# Reshaping a minibinder against DnaA

The surface this binder covers is mostly helical: a patch of alanine, valine and leucine side chains, with arginines around it and a proline and a tyrosine near the start of the chain. It belongs to the chromosomal replication initiator protein DnaA of *Paramagnetospirillum marisnigri*.

Target sequence: MPYVRARWSAMLVLRQVGGLALVRIAMLLRRRDHTTILNGIRRAEVHMRADPDYRDAVERVRQVALAAKFGRQP

Starting binder, 72 residues: MSRSEARRRLEEILRAAREYRAETPSKGSREAAREIIEAIEYQLDNIDAIPEEDFEYKVLVPFVILEMLKAQ

Here is the predicted structure of the unmutated complex.
Amino acid sequence: MPYVRARWSAMLVLRQVGGLALVRIAMLLRRRDHTTILNGIRRAEVHMRADPDYRDAVERVRQVALAAKFGRQP
Amino acid sequence: MSRSEARRRLEEILRAAREYRAETPSKGSREAAREIIEAIEYQLDNIDAIPEEDFEYKVLVPFVILEMLKAQ
């Protein structure tokens, strides 16, 4: 489902750009259990390996997030 | 990021999500856009309850989701 797959990518990007613990991401997304976040990230990674268009989109969005300083920056 | 900047950024994403929903021919994409719109509206309705350290992430999530939908 397009929304679910996009949400998985948001979990991955928060993890990679923000350096946030899974529990913190769960709180941000109003999930009670950090394993939902872990599973979502794993799903995003599986889809990135299987779908080049999805992978390229995730990478592009991640670069925009880094440039906008949405995550932690020294 | 200030609360007023977070509100402005969320409002920008909301406008873009509404435009995307209006333009996309796919039922699945329109329903996905509805989910984003509702999530952003919730954040805006509750923006005074969001801690300042969370603003950039609360903006980042809907941005990422919308950009991913537009990329398909």

All structures and binding outcomes here are computed, not measured.

Binder helix 3 makes most of the contacts, while helix 2 meets target Y3 and R30. Each design is compared with the baseline, the best design so far. Residues belong to the binder unless marked as the target's.

## 1. What do G28A and I65E do?

They are expected to enhance affinity, and this design becomes the baseline. In helix 3, I65 lies against target Y3, A6 and R7. Glutamate keeps the last two contacts and adds a salt bridge to that arginine. In helix 2, A28 reaches target P2, where glycine has no steady contact. A32 also gains target P2, and E56 pairs with target R72. Both the charge pairing and the added methyl group may help, but their effects cannot be separated.

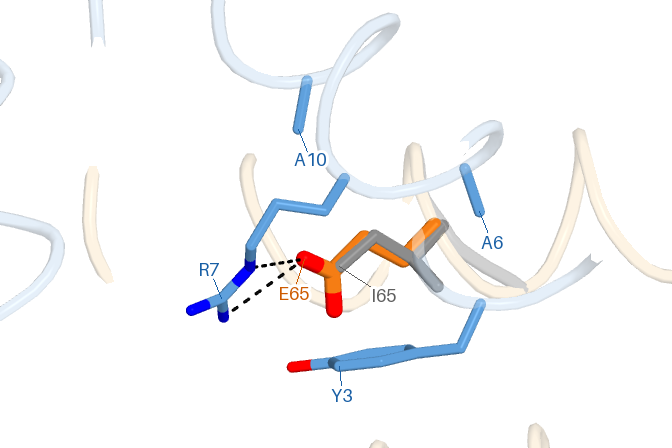
I65E beside target Y3, A6, R7 and A10, with the old side chain gray, the new one orange and target residues blue. In every panel, a dashed line is a polar contact in that particular model; the discussion ignores those that don't recur across predictions.

## 2. How do F63L and E67Q fare?

Predicted affinity is about the same, so the baseline stays. Both positions are in helix 3. F63 rests on target V64, which the smaller leucine only grazes, and Q67 meets target V61 as glutamate does. The bridge from E56 to target R72 also goes. Neither that bridge nor the aromatic ring appears essential.

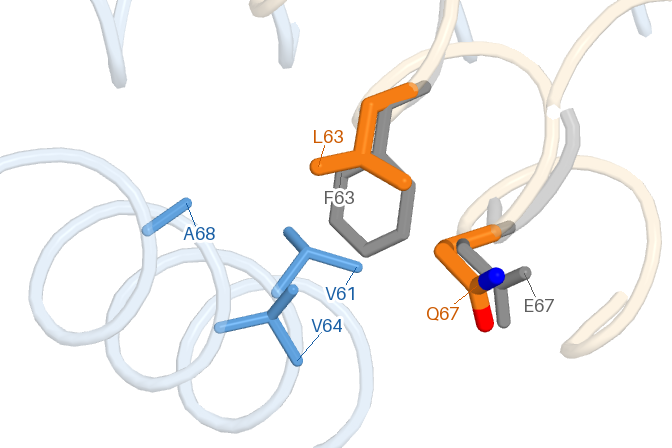
F63L and E67Q with target V61, V64 and A68.

## 3. What follows from E65N and M68Y?

This design is expected to be a far weaker binder and is set aside. It cannot be placed reliably on the target, so only the old contacts offer clues. Asparagine removes the charge that pairs with target R7. M68, in helix 3, fits among target A6, S9, Y54, A57 and V58, where a rigid ring may not substitute for a flexible chain. Either change could be responsible.

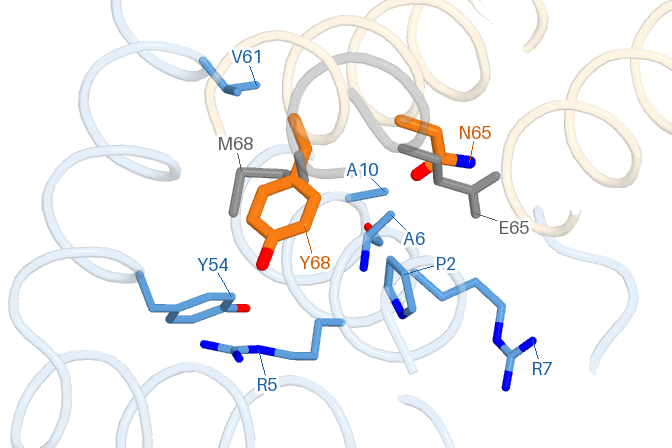
M68Y and E65N among target P2, R5, A6, R7, A10, Y54 and V61.

## 4. How does the binder respond to Y57F and V61E?

The result is far inferior by the score, and the baseline holds. In helix 3, F57 keeps tyrosine's contacts with target L14, L20 and L28, trading target G18 for L29. E61 sits against target L14 and L29, as valine does. Burying a charge between leucines is a likely cost, though the missing tyrosine hydroxyl may also matter. L60 and F63 gain contacts, while A32 loses target P2 and E56 loses target R72.

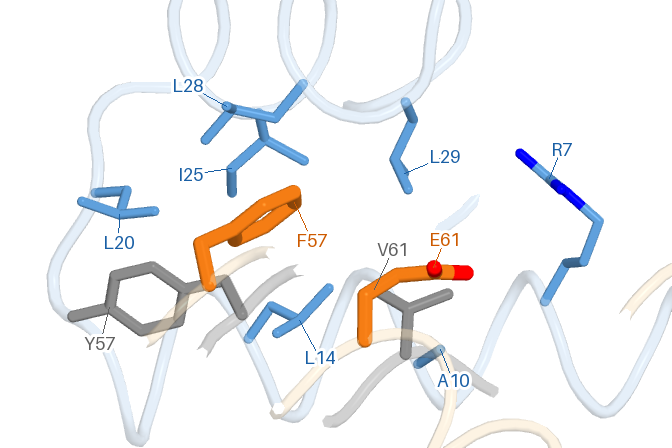
Y57F and V61E with target residues including L14, L20, L28 and L29.

## 5. What comes of L60K and E65Y?

The pair is expected to reduce affinity sharply and is dropped. Position 60, in helix 3, moves from target A65 to target L14, G18 and F70. Y65 touches target R7 and A10 but cannot form a salt bridge. The whole binder shifts: E35 takes over the bridge to target R7, while A28, A32 and I36 lose contacts with target P2 or Y3. The new arrangement apparently does not repay those losses.

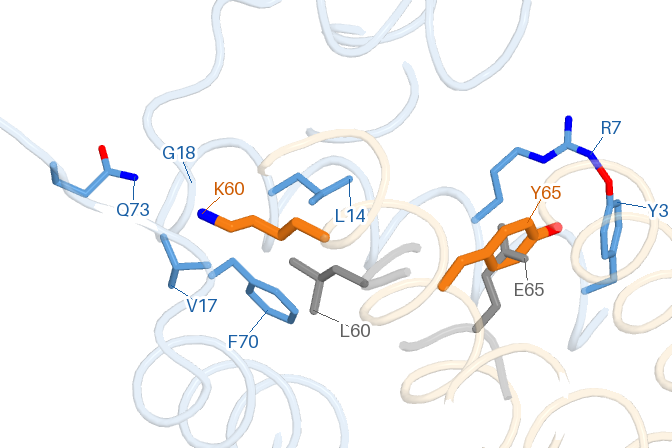
E65Y and L60K with target residues including R7, L14, G18 and F70.

## 6. Where do E35L and E56D leave the design?

It is roughly level by the score, and neither change is kept. In helix 2, leucine contacts target Y3 just as glutamate does. In helix 3, the shorter aspartate gives up the salt bridge to target R72 and finds no lasting partner. Y57 also loses target G18. As in design 2, the bridge seems dispensable, perhaps because water competes well for these charges.

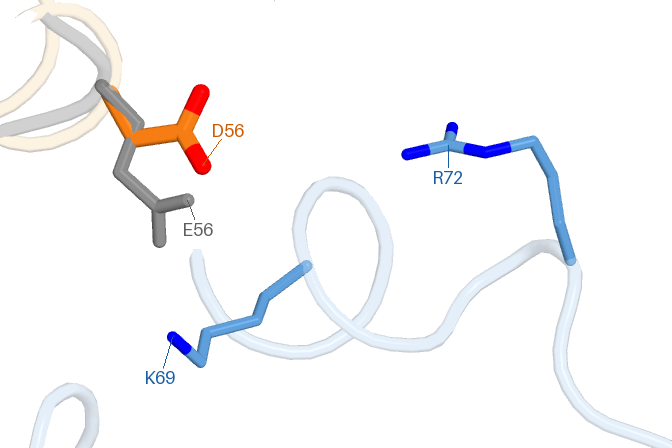
E56D near target K69 and R72.

## 7. What is the effect of E67I and L69V?

The design is expected to be a stronger binder, and both helix 3 changes enter the baseline. Position 67 still meets target V61, now with a nonpolar side chain that plausibly suits valine better. L69 only brushes target P2, and V69 lightly touches target P2, Y3 and A6. Nearby, Q72 gains hydrogen bonds to the backbone of target P2 and to target R5. These gains may outweigh the contacts Y57 and V64 lose, though neither change is tested alone.

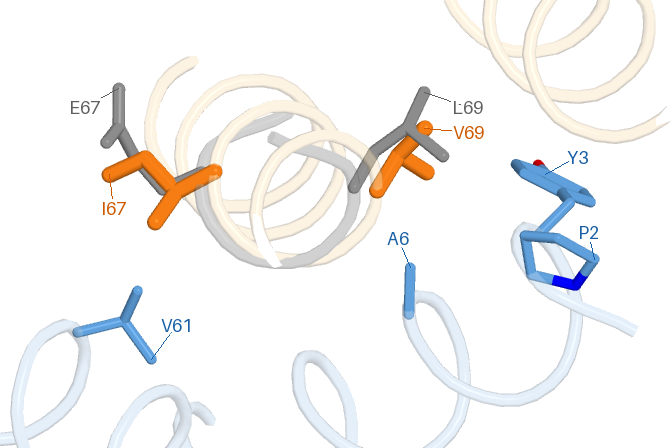
L69V and E67I with target P2, Y3, A6 and V61.

## 8. How do A28L and E65W compare with the baseline?

They are far inferior by the score and are not kept. No dependable binding arrangement emerges. In the baseline, A28 touches target P2, and E65 lies against target Y3, A6 and R7. Both replacements are bulkier and may crowd this end of the site, and tryptophan also forfeits the salt bridge.

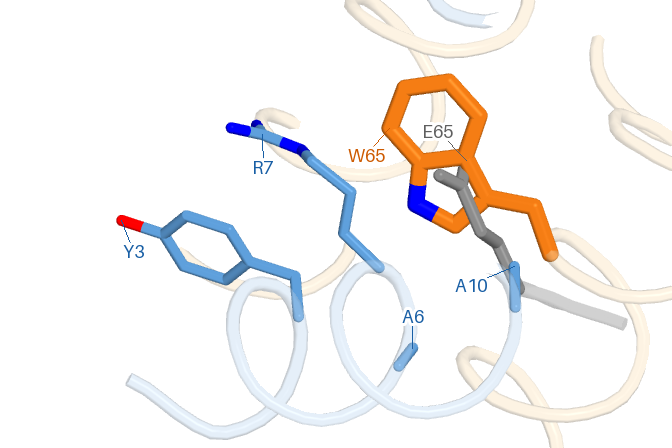
E65W beside target Y3, A6, R7 and A10.

## 9. What happens with I36A and Y57L?

A much weaker binder is expected, so the baseline stands. I36 in helix 2 normally contacts target Y3, and the Y57 ring spans target L14, L20 and L28. The variant's placement is too uncertain to assign new contacts. Shrinking both side chains probably leaves two separate nonpolar patches poorly covered.

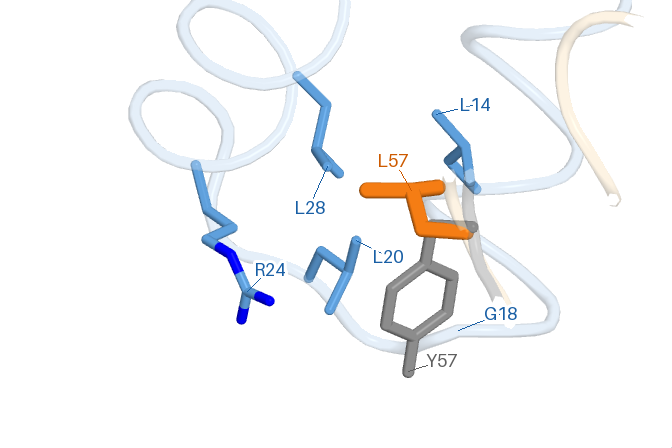
Y57L, laid onto the earlier design's pose, with target L14, G18, L20, R24 and L28.

## 10. What do E65Q and M68P bring?

They are expected to reduce affinity greatly and are discarded. The prediction settles on no trustworthy complex. Glutamine has roughly glutamate's shape but lacks its charge for target R7. Proline cannot fill methionine's space between target A6, S9 and the stretch from Y54 to V61, and it may also distort helix 3.

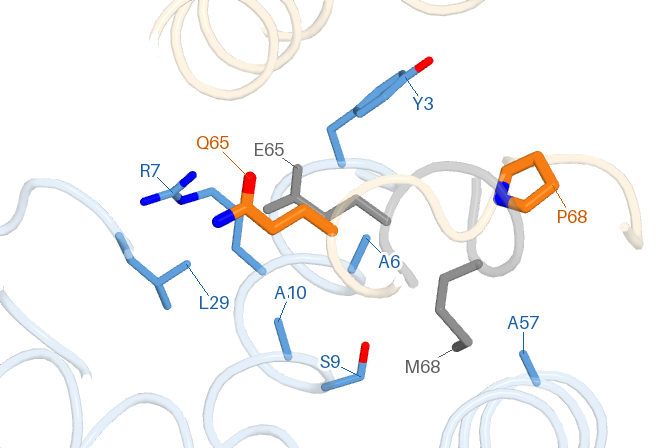
E65Q and M68P with target residues including A6, R7, S9 and A57.

## 11. How do D54A and E65I turn out?

By the score this design is far inferior, and it is left behind. Its position on the target is unresolved. The changes remove two helix 3 salt bridges, from D54 to target R24 and from E65 to target R7. The starting design does dock with I65, which suggests that losing D54 contributes, although other positions differ too.

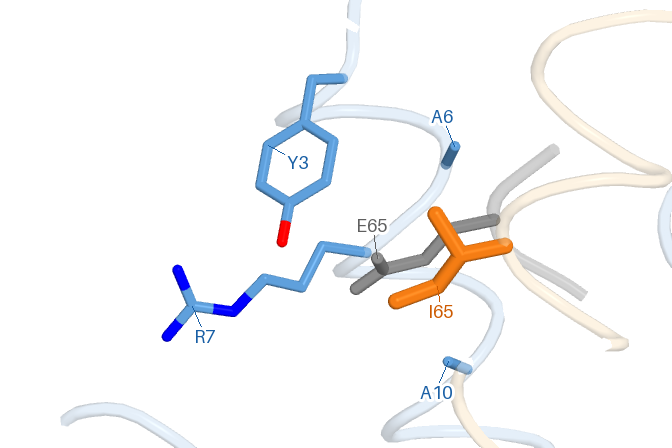
E65I with target Y3, A6, R7 and A10.

## 12. What results from A28S and Q43E?

These helix 2 changes are expected to enhance affinity, and both are carried forward. Serine remains small and keeps alanine's contact with target P2. Q43 has no steady partner, whereas E43 forms a salt bridge with target R30. That pairing is the likeliest benefit, although it is not isolated, and it comes with the positive K58 now lying close to the same arginine.

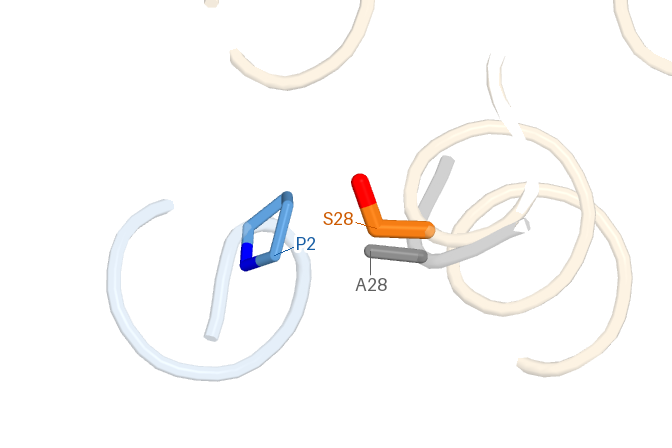
A28S next to target P2.

## 13. How does the design fare with E35K and V64I?

Expected affinity is essentially unchanged, and the baseline remains. K35 still touches target Y3. Glutamate, leucine and lysine all make this contact, so charge seems to matter little there. In helix 3, I64 keeps valine's contacts with target A10 and V61 and adds target V13, with no evident net benefit.

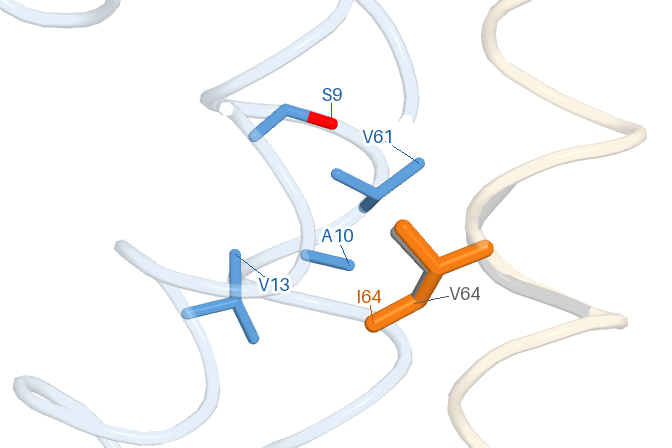
V64I among target S9, A10, V13 and V61.

## 14. What is the outcome of V61R and V69I?

The variant is expected to be a far weaker binder and is not adopted. Unlike valine, R61 misses target L14, though it keeps target L29 and hydrogen bonds to target Y3. The binder shifts, breaking the E65 bridge to target R7 and the Q72 bond to target R5. I69 makes the same faint contacts as valine, so position 61 is the likelier cause. Together with design 4, this suggests that neither charge suits it.

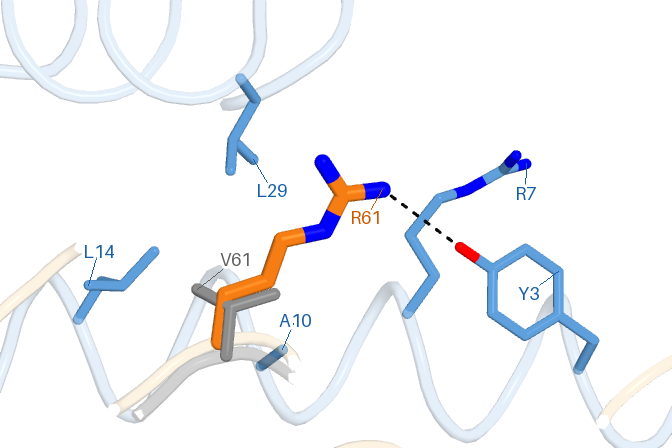
V61R with target Y3, R7, A10, L14 and L29.

## 15. What do K58I and V64I do together?

They are inferior by the score, so the baseline is retained. In helix 3, I58 still touches target L28 and removes the like charge near target R30, but it loses lysine's hydrogen bond to the backbone of target L28. I64 again adds target V13. Since V64I is part of the neutral design 13, the lost hydrogen bond is the more plausible explanation.

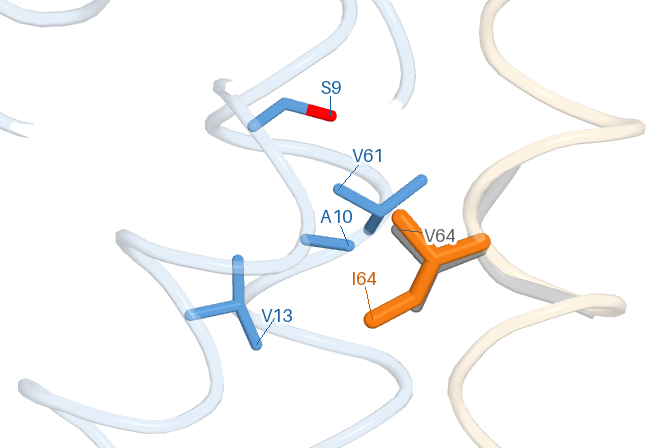
V64I beside target S9, A10, V13 and V61.

## 16. Where do A32W and K58L lead?

The pair is expected to reduce affinity substantially, and neither change is kept. In helix 2, W32 adds target M1 to alanine's contacts with target P2 and Y3. Its bulk may displace other residues, since S28 loses its contact with target P2 and Q72 its hydrogen bond there. L58 loses lysine's backbone hydrogen bond and has no stable target contact. Both changes may contribute.

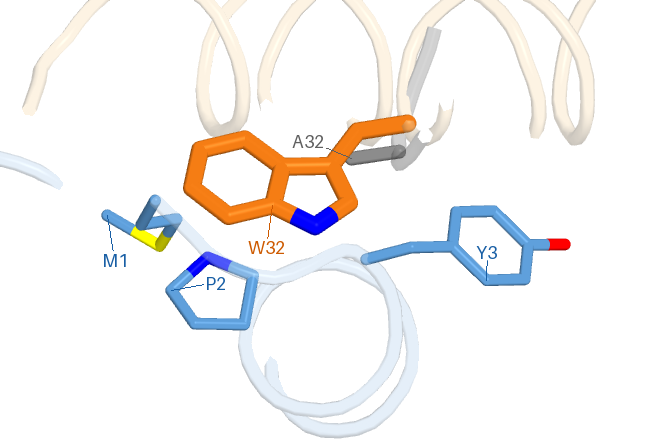
A32W with target M1, P2 and Y3.

## The resulting binder

Design 12 is the best overall and is expected to be a far stronger binder than the start. It carries G28S, Q43E, I65E, E67I and L69V, and its interface is predicted with confidence.

Final sequence: MSRSEARRRLEEILRAAREYRAETPSKSSREAAREIIEAIEYELDNIDAIPEEDFEYKVLVPFVELIMVKAQ

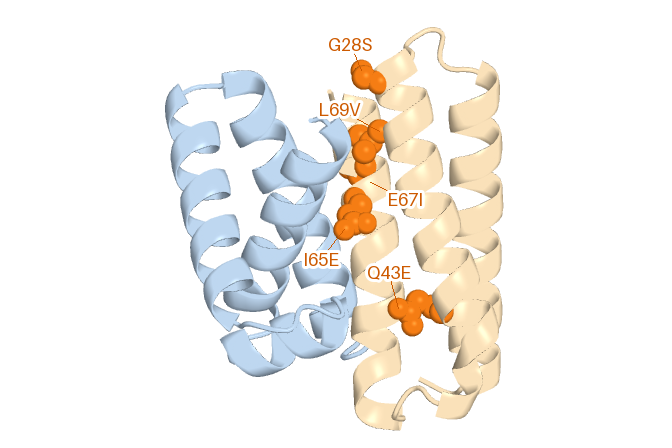
The whole final complex, with the target pale blue, the binder pale orange and side chains that differ from the start as orange spheres.

## What this target wants from a binder

The predictions favor a nonpolar core along helix 3: a large ring such as Y57 against target L14, L20 and L28, an uncharged V61 against target L14 and L29, and a flexible M68 near target A6 and Y54. I67 and V69 are favored as a pair, and I36 in helix 2 covers target Y3.

Around that core, they favor acidic side chains facing arginines: E65 for target R7, D54 for target R24 and E43 for target R30. K58 and Q72 add hydrogen bonds to the target backbone, and small residues at 28 and 32 suit target P2. Positions 35, 56, 63 and 64 tolerate the changes tried.

Because the changes come in pairs, preferences at single positions are inferences. With that caution, the predictions argue against replacing E65 or M68, putting a charge at 61, adding bulk at 28 or 32, shrinking 36 and 57 together, or trading K58 for a nonpolar side chain.